# Tuning a nanobody against a helix-turn-helix regulator

The starting design is a 113-residue nanobody that sits against helices and neighboring loops of its target, a bacterial helix-turn-helix transcriptional regulator. Every structure and binding outcome here is a computational prediction, with no assay behind it.

Target sequence: MNFSYPVINLEKTGQKIKKLREAKNLSVRDLQEILGFESPQAIYKWQWGESLPTLDNLVILAKIFECKIEDILVISEL

Starting design: EVQLVESGGGVVQPGGSLRLSCVASRIDIGTSFMAWYRQTPGNQRDWLATIHWDGATNYADSVKGRFTVSRDNAKNTVYLQMNSLRPEDTALYYCRDILLKYWGQGTLVTVSS

Backbone model:
Amino acid sequence: MNFSYPVINLEKTGQKIKKLREAKNLSVRDLQEILGFESPQAIYKWQWGESLPTLDNLVILAKIFECKIEDILVISEL
Amino acid sequence: EVQLVESGGGVVQPGGSLRLSCVASRIDIGTSFMAWYRQTPGNQRDWLATIHWDGATNYADSVKGRFTVSRDNAKNTVYLQMNSLRPEDTALYYCRDILLKYWGQGTLVTVSS
Repeated sequence: MNFSYPVINLEKTGQKIKKLREAKNLSVRDLQEILGFESPQAIYKWQWGESLPTLDNLVILAKIFECKIEDILVISEL
Repeated sequence: EVQLVESGGGVVQPGGSLRLSCVASRIDIGTSFMAWYRQTPGNQRDWLATIHWDGATNYADSVKGRFTVSRDNAKNTVYLQMNSLRPEDTALYYCRDILLKYWGQGTLVTVSS
């Protein structure tokens, strides 16, 4: 079987989050204040591809960006 | 045009309480992210609290346990209940629609003995 192993591409997902945020004319600080983060670090780490939002955060991001969670995530296959 | 009008500010003694109101027009607060900020002279506006479209809330560490944000969708109004007020809470308080980037005019809270 030629099973393709799906993996979330952190770098491209982070680039997508940044582009979606900019398309809504929202700053990182705007997202920080919606999500209740004490610093912008988690959001920068998402955009840099160093981490993923939690599922709860993805639900909120999908609402903000007016899209589906799967439109935020970039899936690669190995 | 969206308008946000804050009220309820005033002079209060330390340890006292105030309830601020933010009446919105031409938007439905039940579909947005509404937030409270405060500003002292010479400083940037500080974020205090956000209330989500579904009623979930987030608070800055500096006000957790003392301030409560709430809303009444039927009156299209957001509230900030401020308890255990301190002199350092003296500021001009603003409400904001984060997604639409609208600000109210502000309401002054003075905490002094």

Residues are numbered sequentially along each chain, without an antibody numbering scheme.

The binder's Phe33, in CDR1, rests on a largely hydrophobic patch formed by target Ile34, Ile60, Lys63 and Ile64. From CDR2, Thr50, His52 and Asn58 hydrogen-bond to the target backbone at Glu33 and Ile34. In CDR3, Ile98 lies against target Asp30, Glu33 and Ile34, while Arg96 and Lys101 form salt bridges with this acidic stretch. Each round mutates the best design so far.

## Round 1: Thr50Lys and Leu99Ser

Would a variant with Thr50Lys and Leu99Ser outcompete the starting design for the target?

Result: No, it is predicted to lose by a wide margin. The binder's Thr50 hydrogen-bonds to the backbone of target Glu33, and its Leu99 leans on target Leu26. Lysine may be too long for the first job or serine too polar for the second, but the variant has no reliable pose to show which.

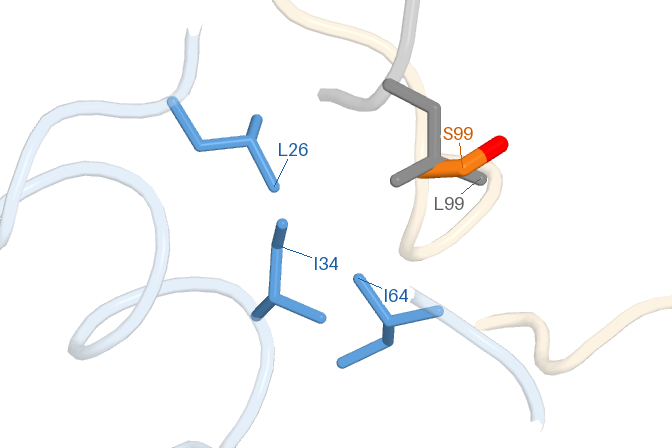
Leu99Ser is shown near target Leu26, Ile34 and Ile64, with the old side chain gray, the new one orange and target residues blue. Each close-up shows one of several predicted models, with close polar atoms joined by dashes; the discussion ignores those that don't recur across predictions.

## Round 2: Ile98Trp

Is binding gained or reduced with Ile98Trp?

Result: Predicted binding is greatly reduced. Ile98 fits against target Asp30, Glu33 and Ile34, and with tryptophan the nanobody cannot be placed confidently. The large indole probably needs more room than this helix face allows.

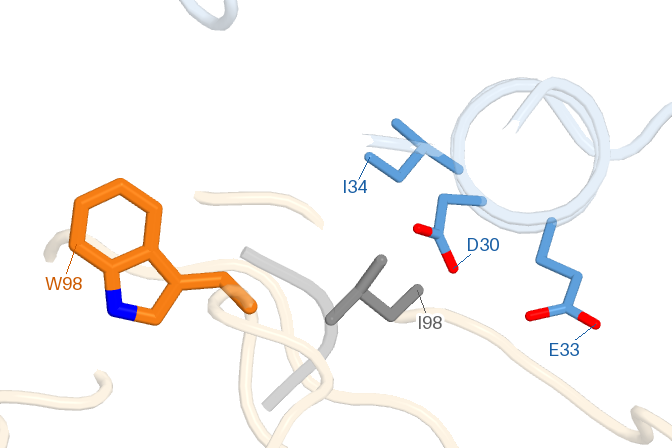
Ile98Trp is laid onto the earlier pose beside target Asp30, Glu33 and Ile34.

## Round 3: Phe33Leu and Ile98Leu

What do Phe33Leu and Ile98Leu do to affinity for the target?

Result: They lower predicted affinity sharply. Both original side chains touch target Ile34, one from CDR1 and one from CDR3. Leucine keeps each position hydrophobic, yet no convincing complex emerges, suggesting that shape matters at one or both.

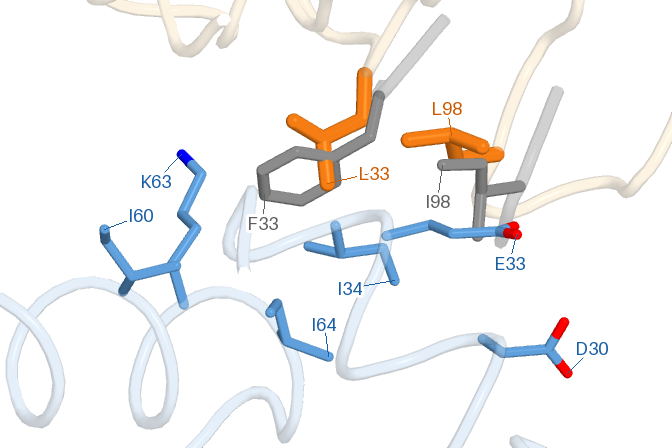
Phe33Leu and Ile98Leu appear with target Asp30, Glu33, Ile34, Ile60, Lys63 and Ile64.

## Round 4: Arg96Trp

What is the expected affinity change for the Arg96Trp variant?

Result: A large predicted decrease. Arg96 forms salt bridges with target Asp30 and Glu33, which neutral tryptophan cannot do. The new pose is uncertain, but lost charge pairing and added bulk are both plausible causes.

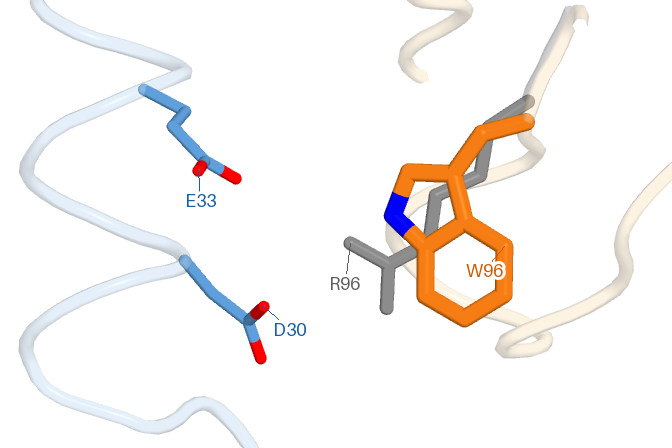
Arg96Trp appears beside target Asp30 and Glu33.

## Round 5: Phe33Ala and Asn58Ser

Are Phe33Ala and Asn58Ser bad news for binding?

Result: Yes, modelled binding suffers badly. Alanine removes the ring that covers the target's hydrophobic patch, and serine may fall short of the target Ile34 backbone that Asn58 reaches. With both mutations present and no dependable pose, their effects cannot be separated.

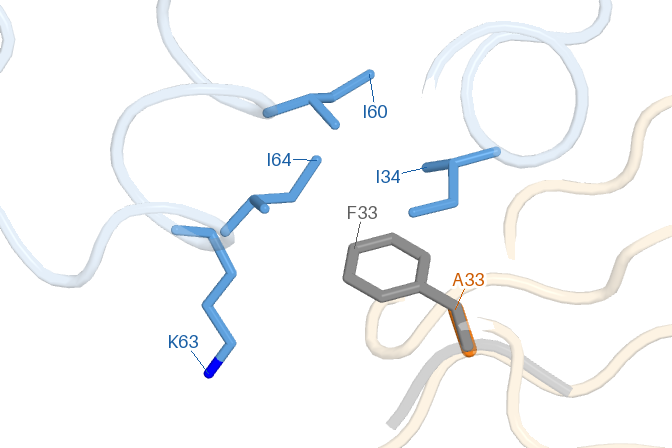
Phe33Ala is laid onto the earlier pose beside target Ile34, Ile60, Lys63 and Ile64.

## Round 6: Ile98Met

What is the verdict on Ile98Met: tighter, looser or the same binding?

Result: About the same, by prediction. Methionine still touches target Glu33 and Ile34 but gives up Asp30. Elsewhere, binder His52 loses its packing on target Ile34, Asn58 its hydrogen bond to that residue, and Lys101 its packing on target Asn25. A flexible side chain may adapt well enough to hold the interface, but it brings no advantage, so Ile98 stays.

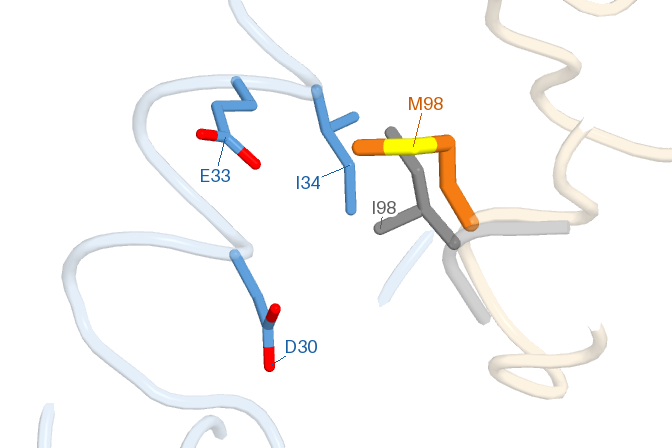
Ile98Met appears with target Asp30, Glu33 and Ile34.

## Round 7: Phe33Leu

Would the Phe33Leu variant outcompete the best design so far?

Result: No, it is expected to lose heavily. This isolates one mutation from round 3, and it alone leaves the nanobody without a reliable pose. Phenylalanine's broad, flat ring probably spans target Ile34, Ile60, Lys63 and Ile64 in a way that leucine cannot.

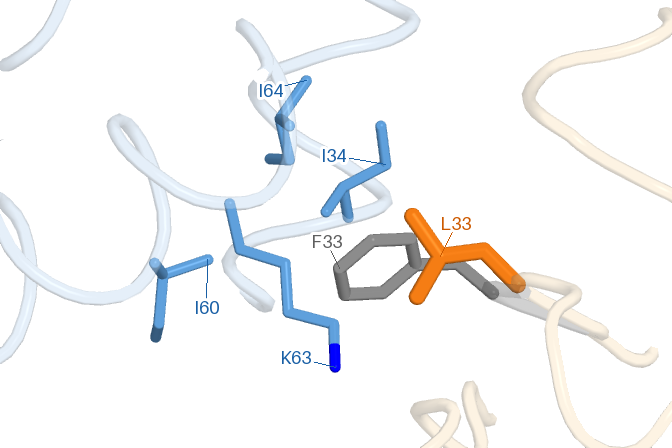
Phe33Leu appears with target Ile34, Ile60, Lys63 and Ile64.

## Round 8: Phe33Leu and Arg96Leu

Is binding gained or reduced with Phe33Leu and Arg96Leu?

Result: Computed binding is much reduced. The binder gives up both its ring on the hydrophobic patch and a charge facing target Asp30 and Glu33, and its placement becomes uncertain. Since Phe33Leu is so damaging alone, this says little about Arg96Leu.

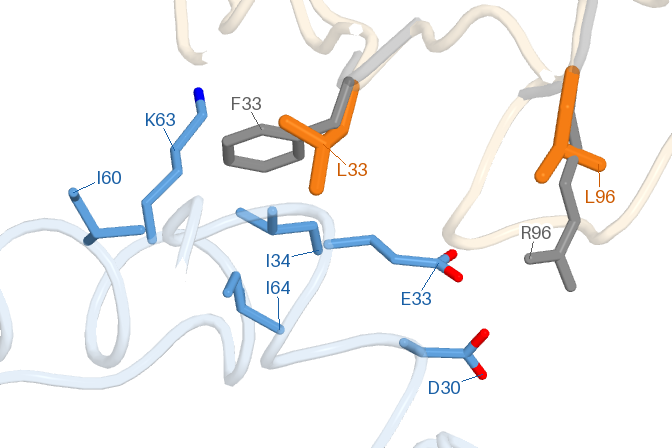
Phe33Leu and Arg96Leu are laid onto the earlier pose near target Asp30, Glu33, Ile34, Ile60, Lys63 and Ile64.

## Round 9: Thr50Gly and Ile98Asp

What do Thr50Gly and Ile98Asp do to affinity?

Result: They lower it greatly in the prediction. Glycine lacks threonine's hydroxyl for bonding to the target Glu33 backbone. Aspartate replaces hydrophobic packing with a negative charge that target Asp30 and Glu33 would probably repel. Either could explain why no clear pose emerges.

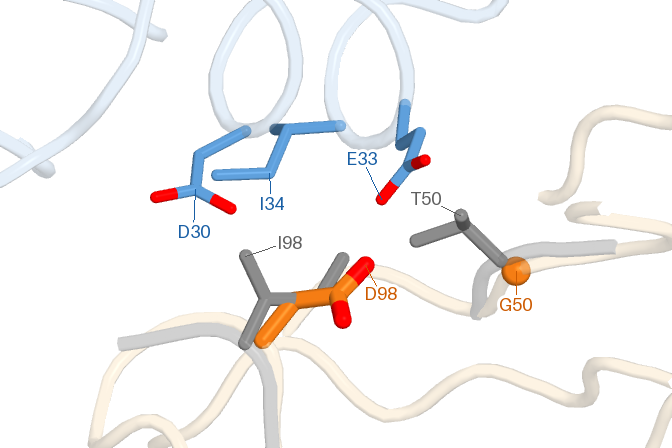
Ile98Asp and Thr50Gly are laid onto the earlier pose beside target Asp30, Glu33 and Ile34.

## Round 10: Thr50Ala and Tyr59Trp

What affinity change is expected from Thr50Ala and Tyr59Trp?

Result: A steep predicted decrease. Alanine cannot supply Thr50's hydroxyl to the target Glu33 backbone, while Tyr59, also in CDR2, only grazes target Glu38. The hydrogen bond is a natural suspect, but the variant has no trustworthy pose, and the bulkier tryptophan may contribute.

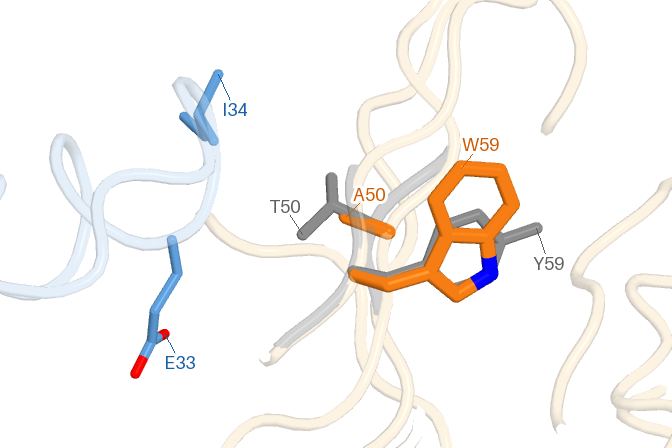
Thr50Ala and Tyr59Trp are laid onto the earlier pose with target Glu33 and Ile34.

## Round 11: Leu99Val

Is Leu99Val bad news for binding?

Result: No, it is good news, as predicted binding rises. In CDR3, leucine rests on target Leu26, whereas valine only brushes target Leu26, Ile34 and Ile64. These lighter contacts do not explain the gain, though a compact, beta-branched residue might suit the loop's shape. Leu99Val is carried forward.

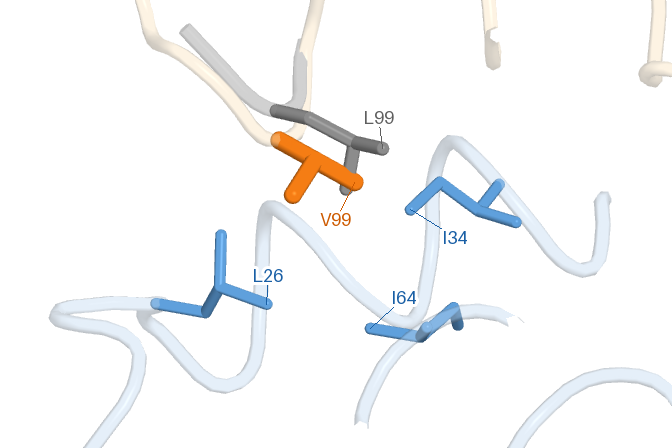
Leu99Val appears with target Leu26, Ile34 and Ile64.

## Round 12: Arg96Thr

Does Arg96Thr make binding tighter, looser or the same?

Result: Looser, by prediction. In the best design so far, Arg96 pairs with target Asp30. Threonine makes no lasting target contact, and binder Ile98 also loses its packing on Asp30. Together with round 4, this suggests that the position needs reach and positive charge, and Arg96 stays.

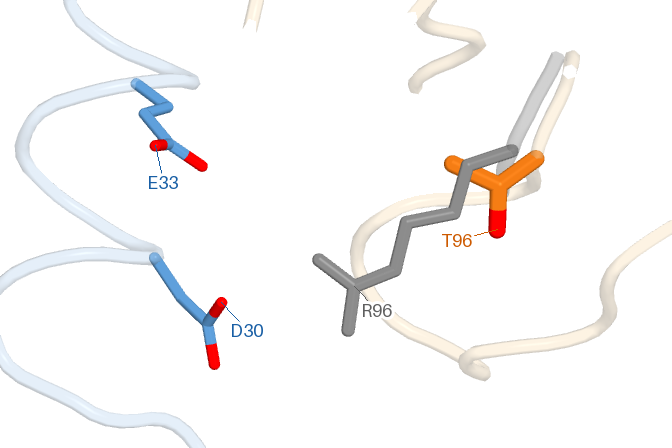
Arg96Thr appears beside target Asp30 and Glu33.

## Round 13: Phe33His and Ile98Phe

Would a variant with Phe33His and Ile98Phe outcompete the best design so far?

Result: No, it is predicted to fall far behind. Histidine offers the target's hydrophobic patch a smaller, more polar ring, and phenylalanine may crowd target Asp30, Glu33 and Ile34 where isoleucine fits. No reliable pose is available to confirm either idea.

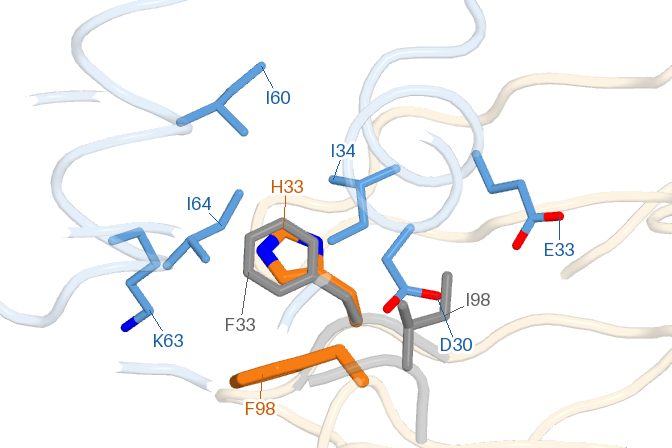
Ile98Phe and Phe33His are laid onto the earlier pose near target Asp30, Glu33, Ile34, Ile60, Lys63 and Ile64.

## Round 14: Asp54Asn and Leu100Lys

Is binding gained or reduced with Asp54Asn and Leu100Lys?

Result: Gained, in the prediction. Neither position 54 in CDR2 nor position 100 in CDR3 holds a steady target contact before or after, so contacts offer no explanation. Both mutations make the binder more positive, which might suit the acidic part of the site. They are carried forward together.

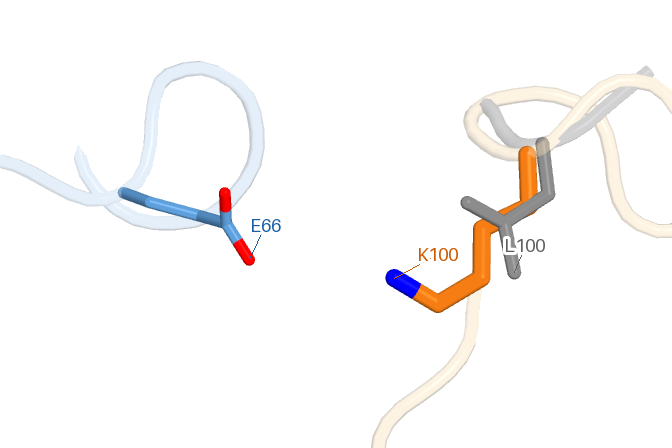
Leu100Lys is shown with target Glu66.

## Round 15: Ile98Leu and Lys101Arg

What do Ile98Leu and Lys101Arg do to affinity?

Result: They lower modelled affinity drastically. Lys101 lies against target Asn25, hydrogen-bonds to its backbone and pairs with target Asp30, which binder Ile98 also touches. The mutations preserve hydrophobicity and charge, yet the pose becomes uncertain. Altered branching, a wider charged group or both may spoil a close fit.

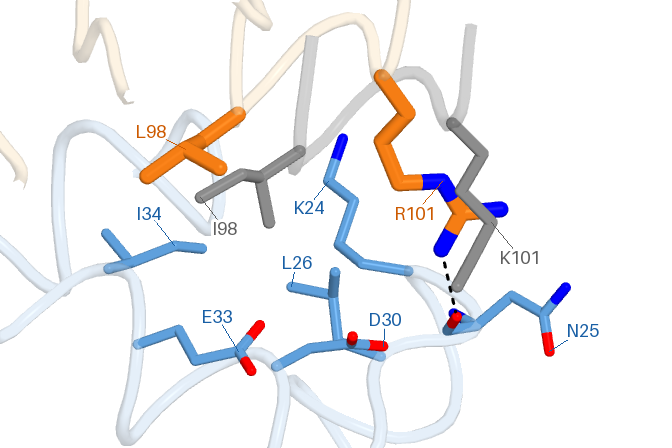
Lys101Arg and Ile98Leu appear with target Lys24, Asn25, Leu26, Asp30, Glu33 and Ile34.

## Round 16: Thr50Tyr and Lys101Asp

What is the expected affinity change with Thr50Tyr and Lys101Asp?

Result: A large computed decrease. Tyrosine may be too big for threonine's place by the target Glu33 backbone, and aspartate would turn a salt bridge with target Asp30 into a meeting of like charges. Both are inferences, since the variant cannot be positioned with confidence.

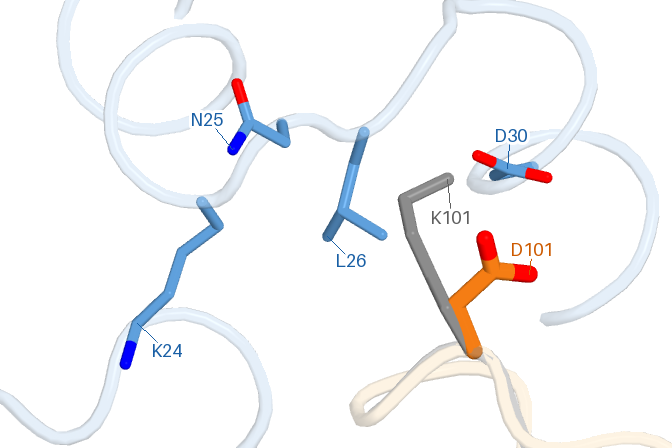
Lys101Asp is laid onto the earlier pose beside target Lys24, Asn25, Leu26 and Asp30.

## Round 17: Thr31Asp and Ser32Gly

Are Thr31Asp and Ser32Gly bad news for binding?

Result: No, predicted binding improves. Neither original CDR1 residue has a lasting target contact. Asp31 now forms a salt bridge with target Lys63, while Gly32 still makes no steady contact. The new charge pair is a plausible cause, although glycine may also help the loop adjust. Both mutations are kept.

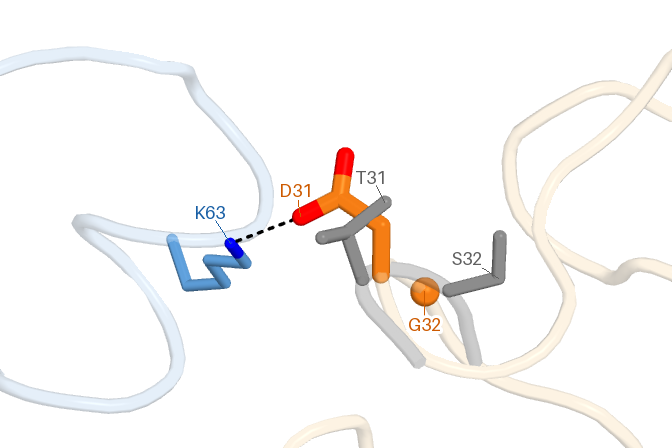
Thr31Asp and Ser32Gly appear with target Lys63.

## What this target wants from a binder

The best design overall carries Thr31Asp, Ser32Gly, Asp54Asn, Leu99Val and Leu100Lys. It is predicted to bind far better than the starting design, with a confidently modelled interface.

Final design: EVQLVESGGGVVQPGGSLRLSCVASRIDIGDGFMAWYRQTPGNQRDWLATIHWNGATNYADSVKGRFTVSRDNAKNTVYLQMNSLRPEDTALYYCRDIVKKYWGQGTLVTVSS

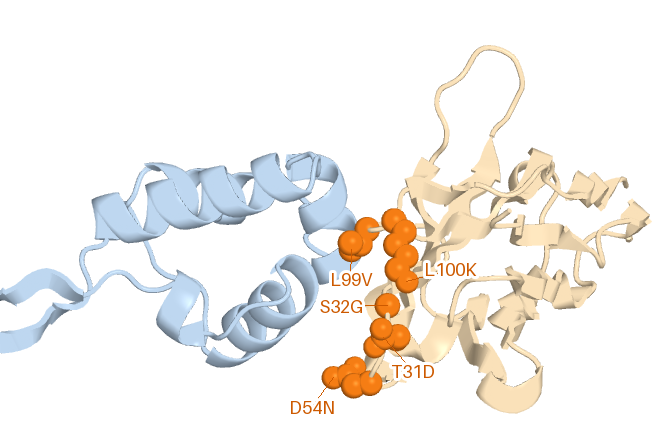
The whole final complex is shown with the target pale blue, the binder pale orange and the side chains that differ from the start as orange spheres.

The predictions favor keeping the center of the interface intact. Binder position 33 prefers phenylalanine over the hydrophobic patch around target Ile34, Ile60 and Ile64. Position 98 prefers a medium-sized hydrophobic side chain, with isoleucine and methionine about equal. Arg96 and Lys101 supply long, positive side chains for target Asp30.

They also favor a small hydrogen-bonding threonine at position 50, although it and Lys101 are only ever mutated alongside other positions. Binder Tyr37, Trp47, His52 and Trp53 touch the target but are untested, and Asn58 is never changed alone.

The predicted gains come at the edges: valine at 99, an aspartate at 31 facing target Lys63 together with glycine at 32, and the more positive pairing of Asn54 and Lys100. The changes to avoid, on these predictions, are shrinking the side chain at 33, putting a large aromatic at 98 and removing the charge at 96, and probably also placing acidic residues opposite target Asp30 and Glu33.